# Shaping a minibinder against an actinomycete glyoxalase

The target is a glyoxalase from Actinomycetes: MERVLGVGGYVQRAADPAALTAWYRDCLGLDADDDGLWRQQTGPTVFAAFDSGNDHFGSRSQGTMLGFRVRDLDAVPDQLSAEGADVTGETQDMAGVGRFGRVTDPEGNRVELWQPA

The starting binder has 63 residues: GDEELRELERLFRENEEQAKEQGYDVTFTYDPDKGKLYIASNKNLPPDIVSAGFILVLQYLEQ

In silico complex, binder last:
């Protein structure tokens, strides 16, 4: 049985793709090269399906939600503020797992941030 | 082994208690014979609570 090896890409629609790409680069440090290739650091990835009635993704039009690993979740608000981005959001501390936070990108997509324990 | 499974279950209970403080009644159950995580709740869960269950199982399996 052939099996997928991992996630090789994430692509999404945007009203302003160039501005959205710059936001992820400047606010979250997503260091993709000029061809859009991002060599992410190794680590676990959660894949889970949620019921279609679940509205915790911020908007029902958002069918998927990105979760990024970060080294220092507490540093992210300053990075966002420097770019004029929304810095509001509660963090959750999960025993044995780490800390989670959330941010909304300029297109209204909710993004989760995970600082592993 | 048995020590790792007990630690997984301890962390499940702790995370369930933390979720309850946030207003979510969740139960995590892992069946090591089937290799399946079961997450039960009476309402829609935020992604971080669901992710915590998967991450704990992954940590258990990688020991």

The target site spans strands and loops. Val46, Phe50, Val97, Phe100 and Trp114 offer nonpolar surface, Arg102 and Glu112 add charge, and the loops around Asn54 and Ala95 expose backbone for hydrogen bonding. The binder lays its second helix across this site, with its first helix beside target Ala95 and loop residues beside target His56.

All structures and outcomes here come from computation, not measurement. Each design is compared with the baseline, the best design so far, which is initially the starting binder. Mutations are always in the binder.

## 1. Positions 18 and 56

With threonine in place of Gln18 and glutamine in place of Leu56, the modelled interaction gets weaker, and neither is kept. In the baseline, Gln18 on the first helix hydrogen-bonds to the backbone of target Asp93 and Ala95, while Leu56 on the second covers target Gly96 and Val97. The mutant cannot be placed reliably, and either mutation could be responsible.

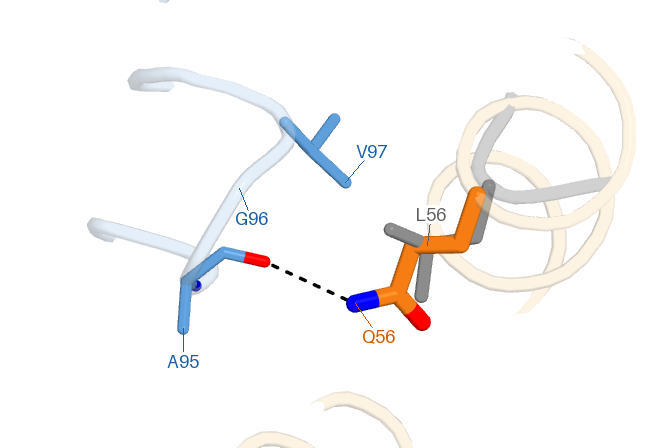
Glutamine (orange, the new side chain) in place of Leu56 (gray, the old), with target Ala95, Gly96 and Val97 in blue. In every panel, a dashed line is a polar contact in that particular model; the description keeps to bonds found in a majority of the models.

## 2. Position 56

Glycine in place of Leu56 makes the modelled interaction much weaker, so leucine stays. No dependable structure emerges, but glycine has no side chain to set against target Gly96 and Val97, and its flexibility tends to destabilize helices. Both effects may contribute.

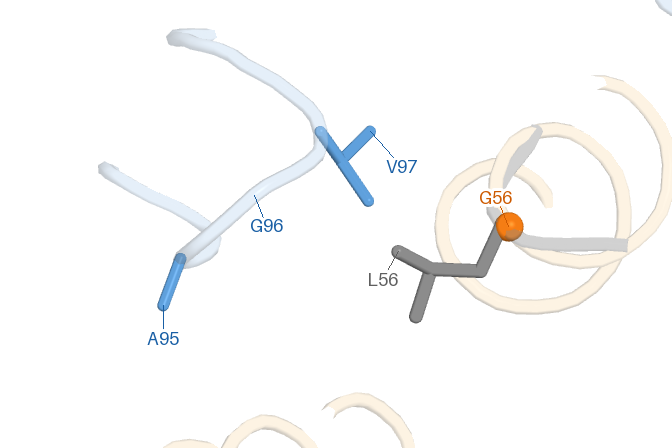
Glycine in place of Leu56, with target Ala95, Gly96 and Val97.

## 3. Position 59

Asparagine in place of Gln59 leaves the modelled interaction about the same and is not adopted. Either amide, near the end of the second helix, hydrogen-bonds to the backbone of target Gly96. The shorter side chain apparently has enough reach.

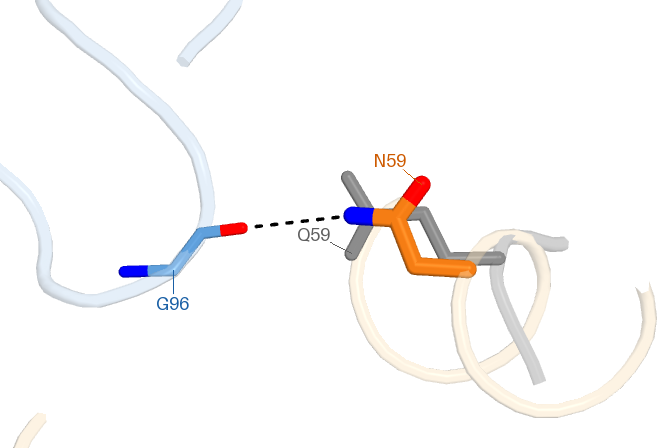
Asparagine in place of Gln59, with target Gly96.

## 4. Positions 45 and 46

Histidine in place of Leu45 and serine in place of Pro46 together weaken the modelled interaction greatly, and the baseline stands. In the loop before the second helix, Leu45 makes a backbone hydrogen bond with target Asn54, and Pro46 rests on target His56. Losing the rigid proline may loosen this loop, though the new arrangement is uncertain and the mutations' effects are entangled.

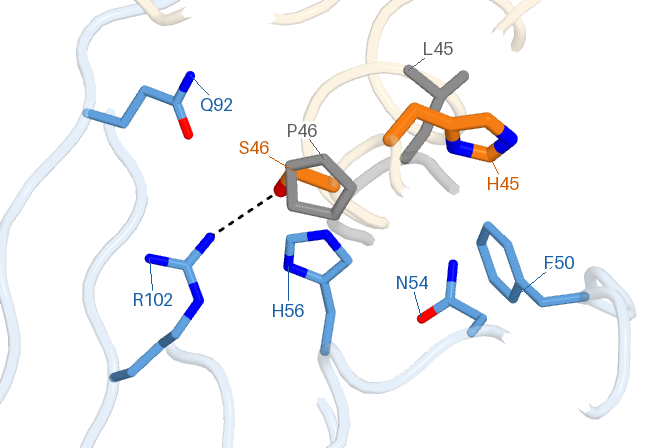
Histidine and serine in place of Leu45 and Pro46, with target Phe50, Asn54, His56, Gln92 and Arg102.

## 5. Positions 44 and 48

This design puts glutamine in place of Asn44 and glutamate in place of Asp48, and the modelled interaction hardly changes. Loop residue 44 trades a hydrogen bond to the backbone of target Gly53 for bonds to Asp51 and Asn54. On the second helix, residue 48 loses contact with target Met94 but still pairs with Arg102 and lies near the negative Glu112. The chemistry is largely preserved, and neither mutation is retained.

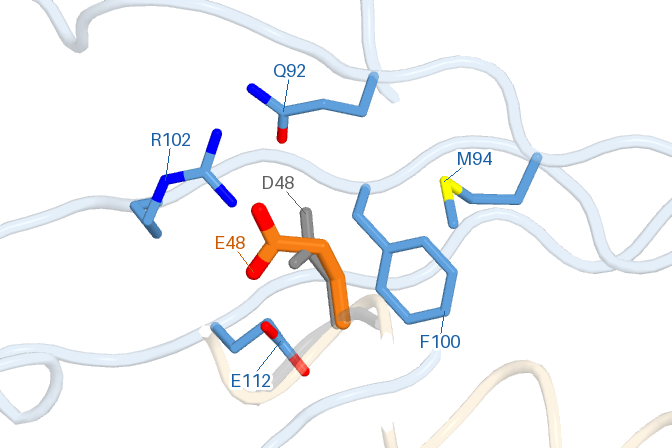
Glutamate in place of Asp48, with target Gln92, Met94, Phe100, Arg102 and Glu112.

## 6. Position 47

Lysine in place of Pro47 gives a weaker modelled interaction and is dropped. At the start of the second helix, proline nestles among target Phe50, His56, Phe57 and Met65. Lysine loses His56 and Phe57 while forming a salt bridge with target Glu112, and binder Gln22 gains a hydrogen bond to target Gln92. These polar gains seem not to repay the loss of proline's compact fit.

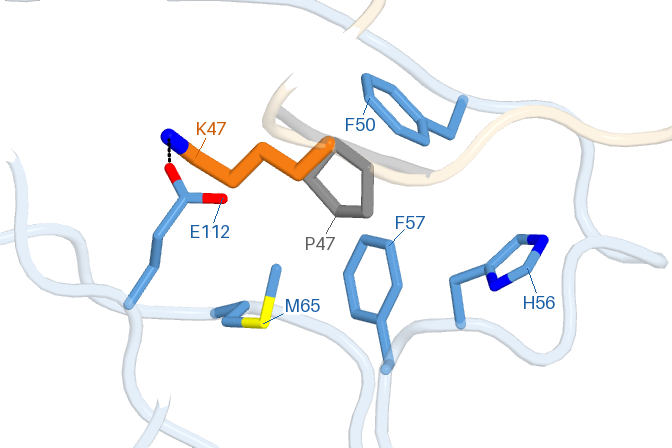
Lysine in place of Pro47, with target Phe50, His56, Phe57, Met65 and Glu112.

## 7. Position 55

With leucine in place of Ile55, the modelled interaction weakens, so isoleucine remains. It projects from the second helix toward target Val46, Val97 and Trp114. Leucine is the same size but branches farther from the backbone, which suggests that shape matters here, although the mutant's own contacts cannot be established.

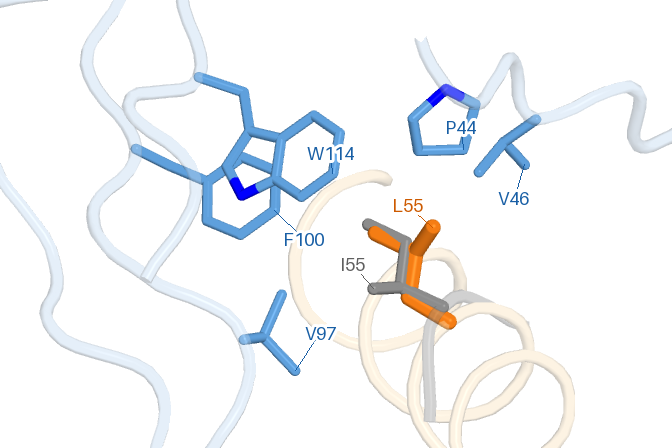
Leucine in place of Ile55, with target Pro44, Val46, Val97, Phe100 and Trp114.

## 8. Positions 11 and 49

Combining methionine in place of Leu11 with phenylalanine in place of Ile49 makes the modelled interaction weaker. On the first helix, residue 11 keeps target Ala95 but loses Gly96. On the second, Phe49 presses against target Met94, which isoleucine only grazes.

Elsewhere, binder Gln22 and Asn44 gain hydrogen bonds to target Gln92 and Asp55, respectively, while binder Pro47 and Asp48 lose contact with target Phe57 and Met94. The packing may be shifting unfavorably, and both mutations are set aside.

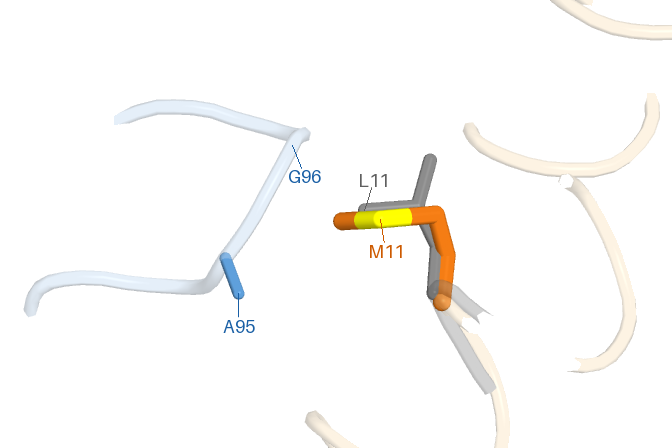
Methionine in place of Leu11, with target Ala95 and Gly96.

## 9. Position 45

Glutamine in place of Leu45 weakens the modelled interaction and is not kept. Leucine's hydrogen bond to target Asn54 uses backbone atoms that glutamine also has, so that contact does not explain the result. The nonpolar side chain may support the binder's own loop, but there is no trustworthy mutant structure to check.

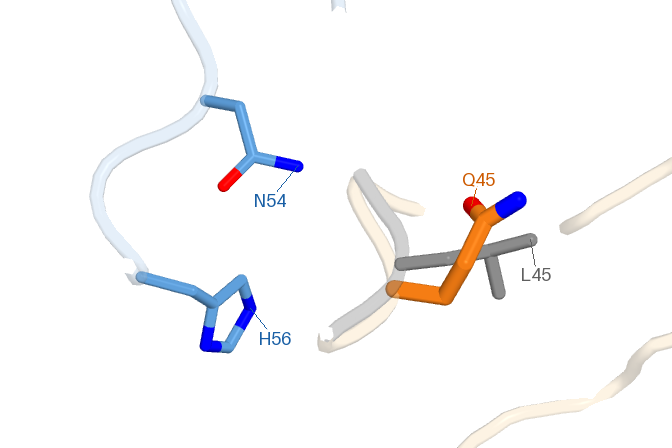
Glutamine in place of Leu45, with target Asn54 and His56.

## 10. Position 18

With isoleucine in place of Gln18, the modelled interaction gets stronger. Hydrogen bonds to the backbone of target Asp93 and Ala95 give way to packing against Met94 and Ala95, and binder Asn15 now lies against that pair too. Binder Asp48 exchanges target Met94 for Gln92, and binder Leu11 loses target Gly96.

Exposed hydrogen bonds compete with water, so covering this nonpolar patch is plausibly worth more. Ile18 enters the baseline.

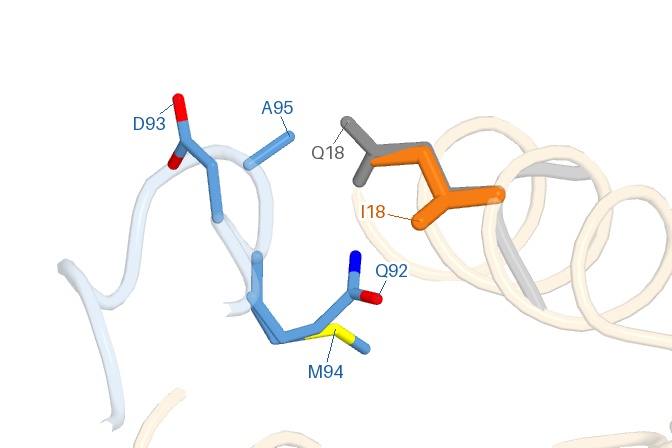
Isoleucine in place of Gln18, with target Gln92, Asp93, Met94 and Ala95.

## 11. Position 44

Phenylalanine in place of Asn44 leaves the modelled interaction essentially unchanged, and the baseline keeps asparagine. The ring lies along target Asp51, Gly53 and Asn54, giving up the hydrogen bond to Gly53 while the backbone bond to target His56 persists. Gain and loss may roughly cancel.

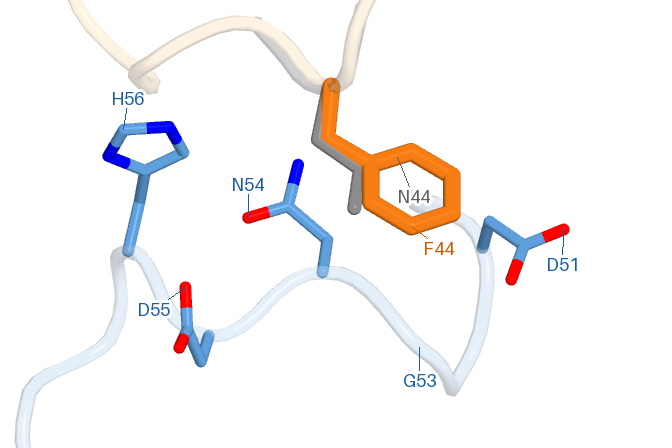
Phenylalanine in place of Asn44, with target Asp51, Gly53, Asn54, Asp55 and His56.

## 12. Position 48

Tyrosine in place of Asp48 makes the modelled interaction much stronger. Aspartate forms a salt bridge with target Arg102 and a backbone hydrogen bond with target Glu112, but also brings its negative charge close to that glutamate. Tyrosine gives up both bonds, keeps contact with target Gln92 and Phe100, and adds Met94.

The likely benefits are relief of repulsion and broader packing by the ring. This fits design 5, where glutamate preserves the charge and no gain appears. Tyr48 joins Ile18 in the baseline.

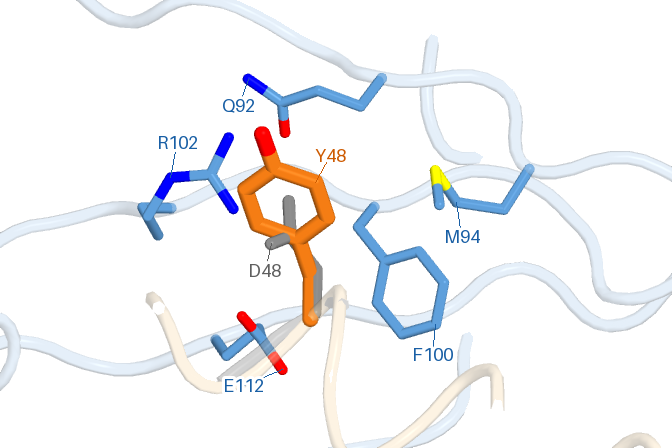
Tyrosine in place of Asp48, with target Gln92, Met94, Phe100, Arg102 and Glu112.

## 13. Positions 24 and 46

With threonine in place of Tyr24 and tyrosine in place of Pro46, the modelled interaction becomes far weaker, and both are discarded. The original loop residues each lean on target His56, so these mutations may dismantle its surroundings. The mutant's placement is uncertain, and neither can be blamed individually.

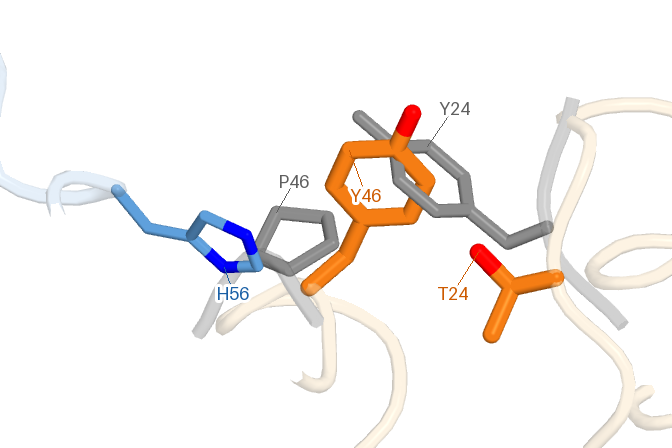
Tyrosine in place of Pro46 and threonine in place of Tyr24, with target His56.

## 14. Position 52

Proline in place of Ala52 sharply weakens the modelled interaction, so alanine stays. It sits within the second helix, against target Met94 and Val97. Proline lacks the backbone hydrogen needed there and probably distorts the helix, though no reliable complex shows this. Binder Pro47 escapes that problem by sitting at the helix's start.

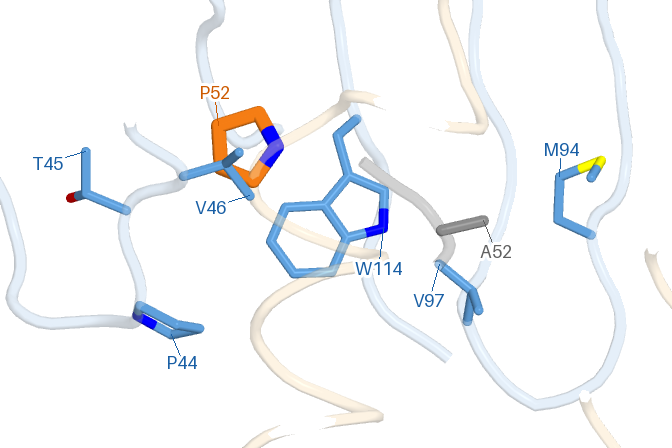
Proline in place of Ala52, superimposed on the baseline's pose, with target Pro44, Thr45, Val46, Met94, Val97 and Trp114.

## 15. Position 14

Aspartate in place of Glu14 makes little difference to the modelled interaction and is not carried forward. Glutamate reaches from the first helix to target Ala95, whereas the shorter aspartate only brushes it. That contact appears to contribute little.

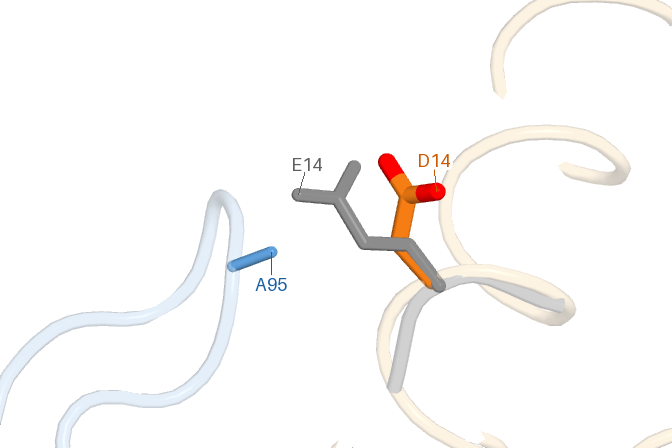
Aspartate in place of Glu14, with target Ala95.

## 16. Positions 44 and 54

Phenylalanine in place of Asn44, paired with isoleucine in place of Phe54, strengthens the modelled interaction, and both enter the baseline. Phe44 again trades the hydrogen bond to target Gly53 for packing along Asp51, Gly53 and Asn54. On the second helix, residue 54 touches target Val46 before and after.

The contacts offer no clear explanation. Phe44 alone is neutral in design 11, but that design lacks Tyr48, and Ile54 is not tested alone, so the credit belongs to the pair.

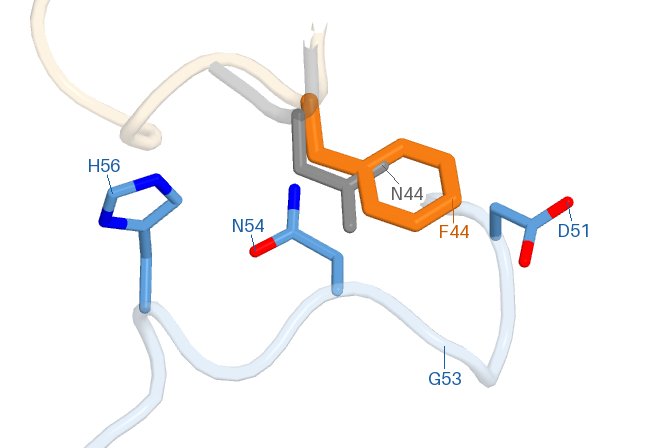
Phenylalanine in place of Asn44, with target Asp51, Gly53, Asn54 and His56.

## 17. Position 51

With lysine in place of Ser51, the modelled interaction holds steady, and serine is retained. From the second helix, lysine keeps serine's contact with target Phe100, reaches Val46 and forms a salt bridge with Glu112. The cost of stripping water from the charges may offset these additions.

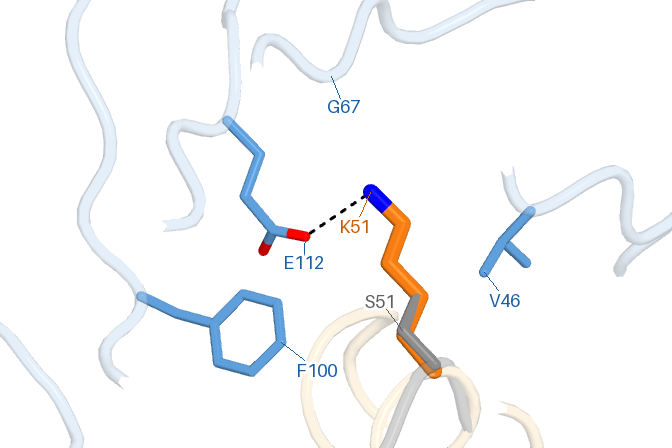
Lysine in place of Ser51, with target Val46, Gly67, Phe100 and Glu112.

## The resulting binder

Design 16 is the best overall, with a modelled interaction much stronger than the starting binder's. It carries Ile18, Phe44, Tyr48 and Ile54: GDEELRELERLFRENEEIAKEQGYDVTFTYDPDKGKLYIASNKFLPPYIVSAGIILVLQYLEQ

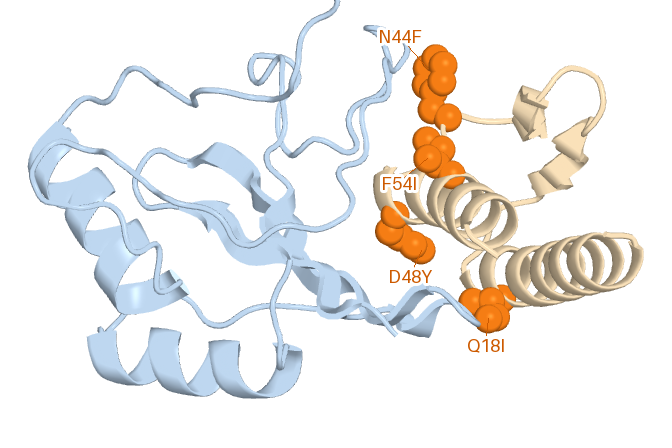
The whole final complex, with the target pale blue, the binder pale orange and side chains that differ from the start as orange spheres.

## What this target wants

The predictions favor a largely nonpolar face on the binder's second helix. Its main features are compact Pro47 against target Phe50, Phe57 and Met65, uncharged aromatic Tyr48 against Gln92, Met94 and Phe100, beta-branched Ile55 against Val46, Val97 and Trp114, and Leu56 over Val97.

On one flank, they favor a nonpolar residue at binder position 18 to cover target Met94 and Ala95. On the other, they favor preserving binder Tyr24, Leu45 and Pro46 around target Asn54 and His56, although only Leu45 is tested alone. Binder Phe44 and Ile54 are favored as a pair, while positions 14, 51 and 59 tolerate the polar substitutions tried.

The predictions argue against glycine or proline inside the second helix, a polar side chain at position 45, and negative charge at position 48 beside target Glu112. Neither design that adds a salt bridge to that glutamate strengthens the modelled interaction, so well-fitted packing is expected to serve a binder better here than extra charge pairs.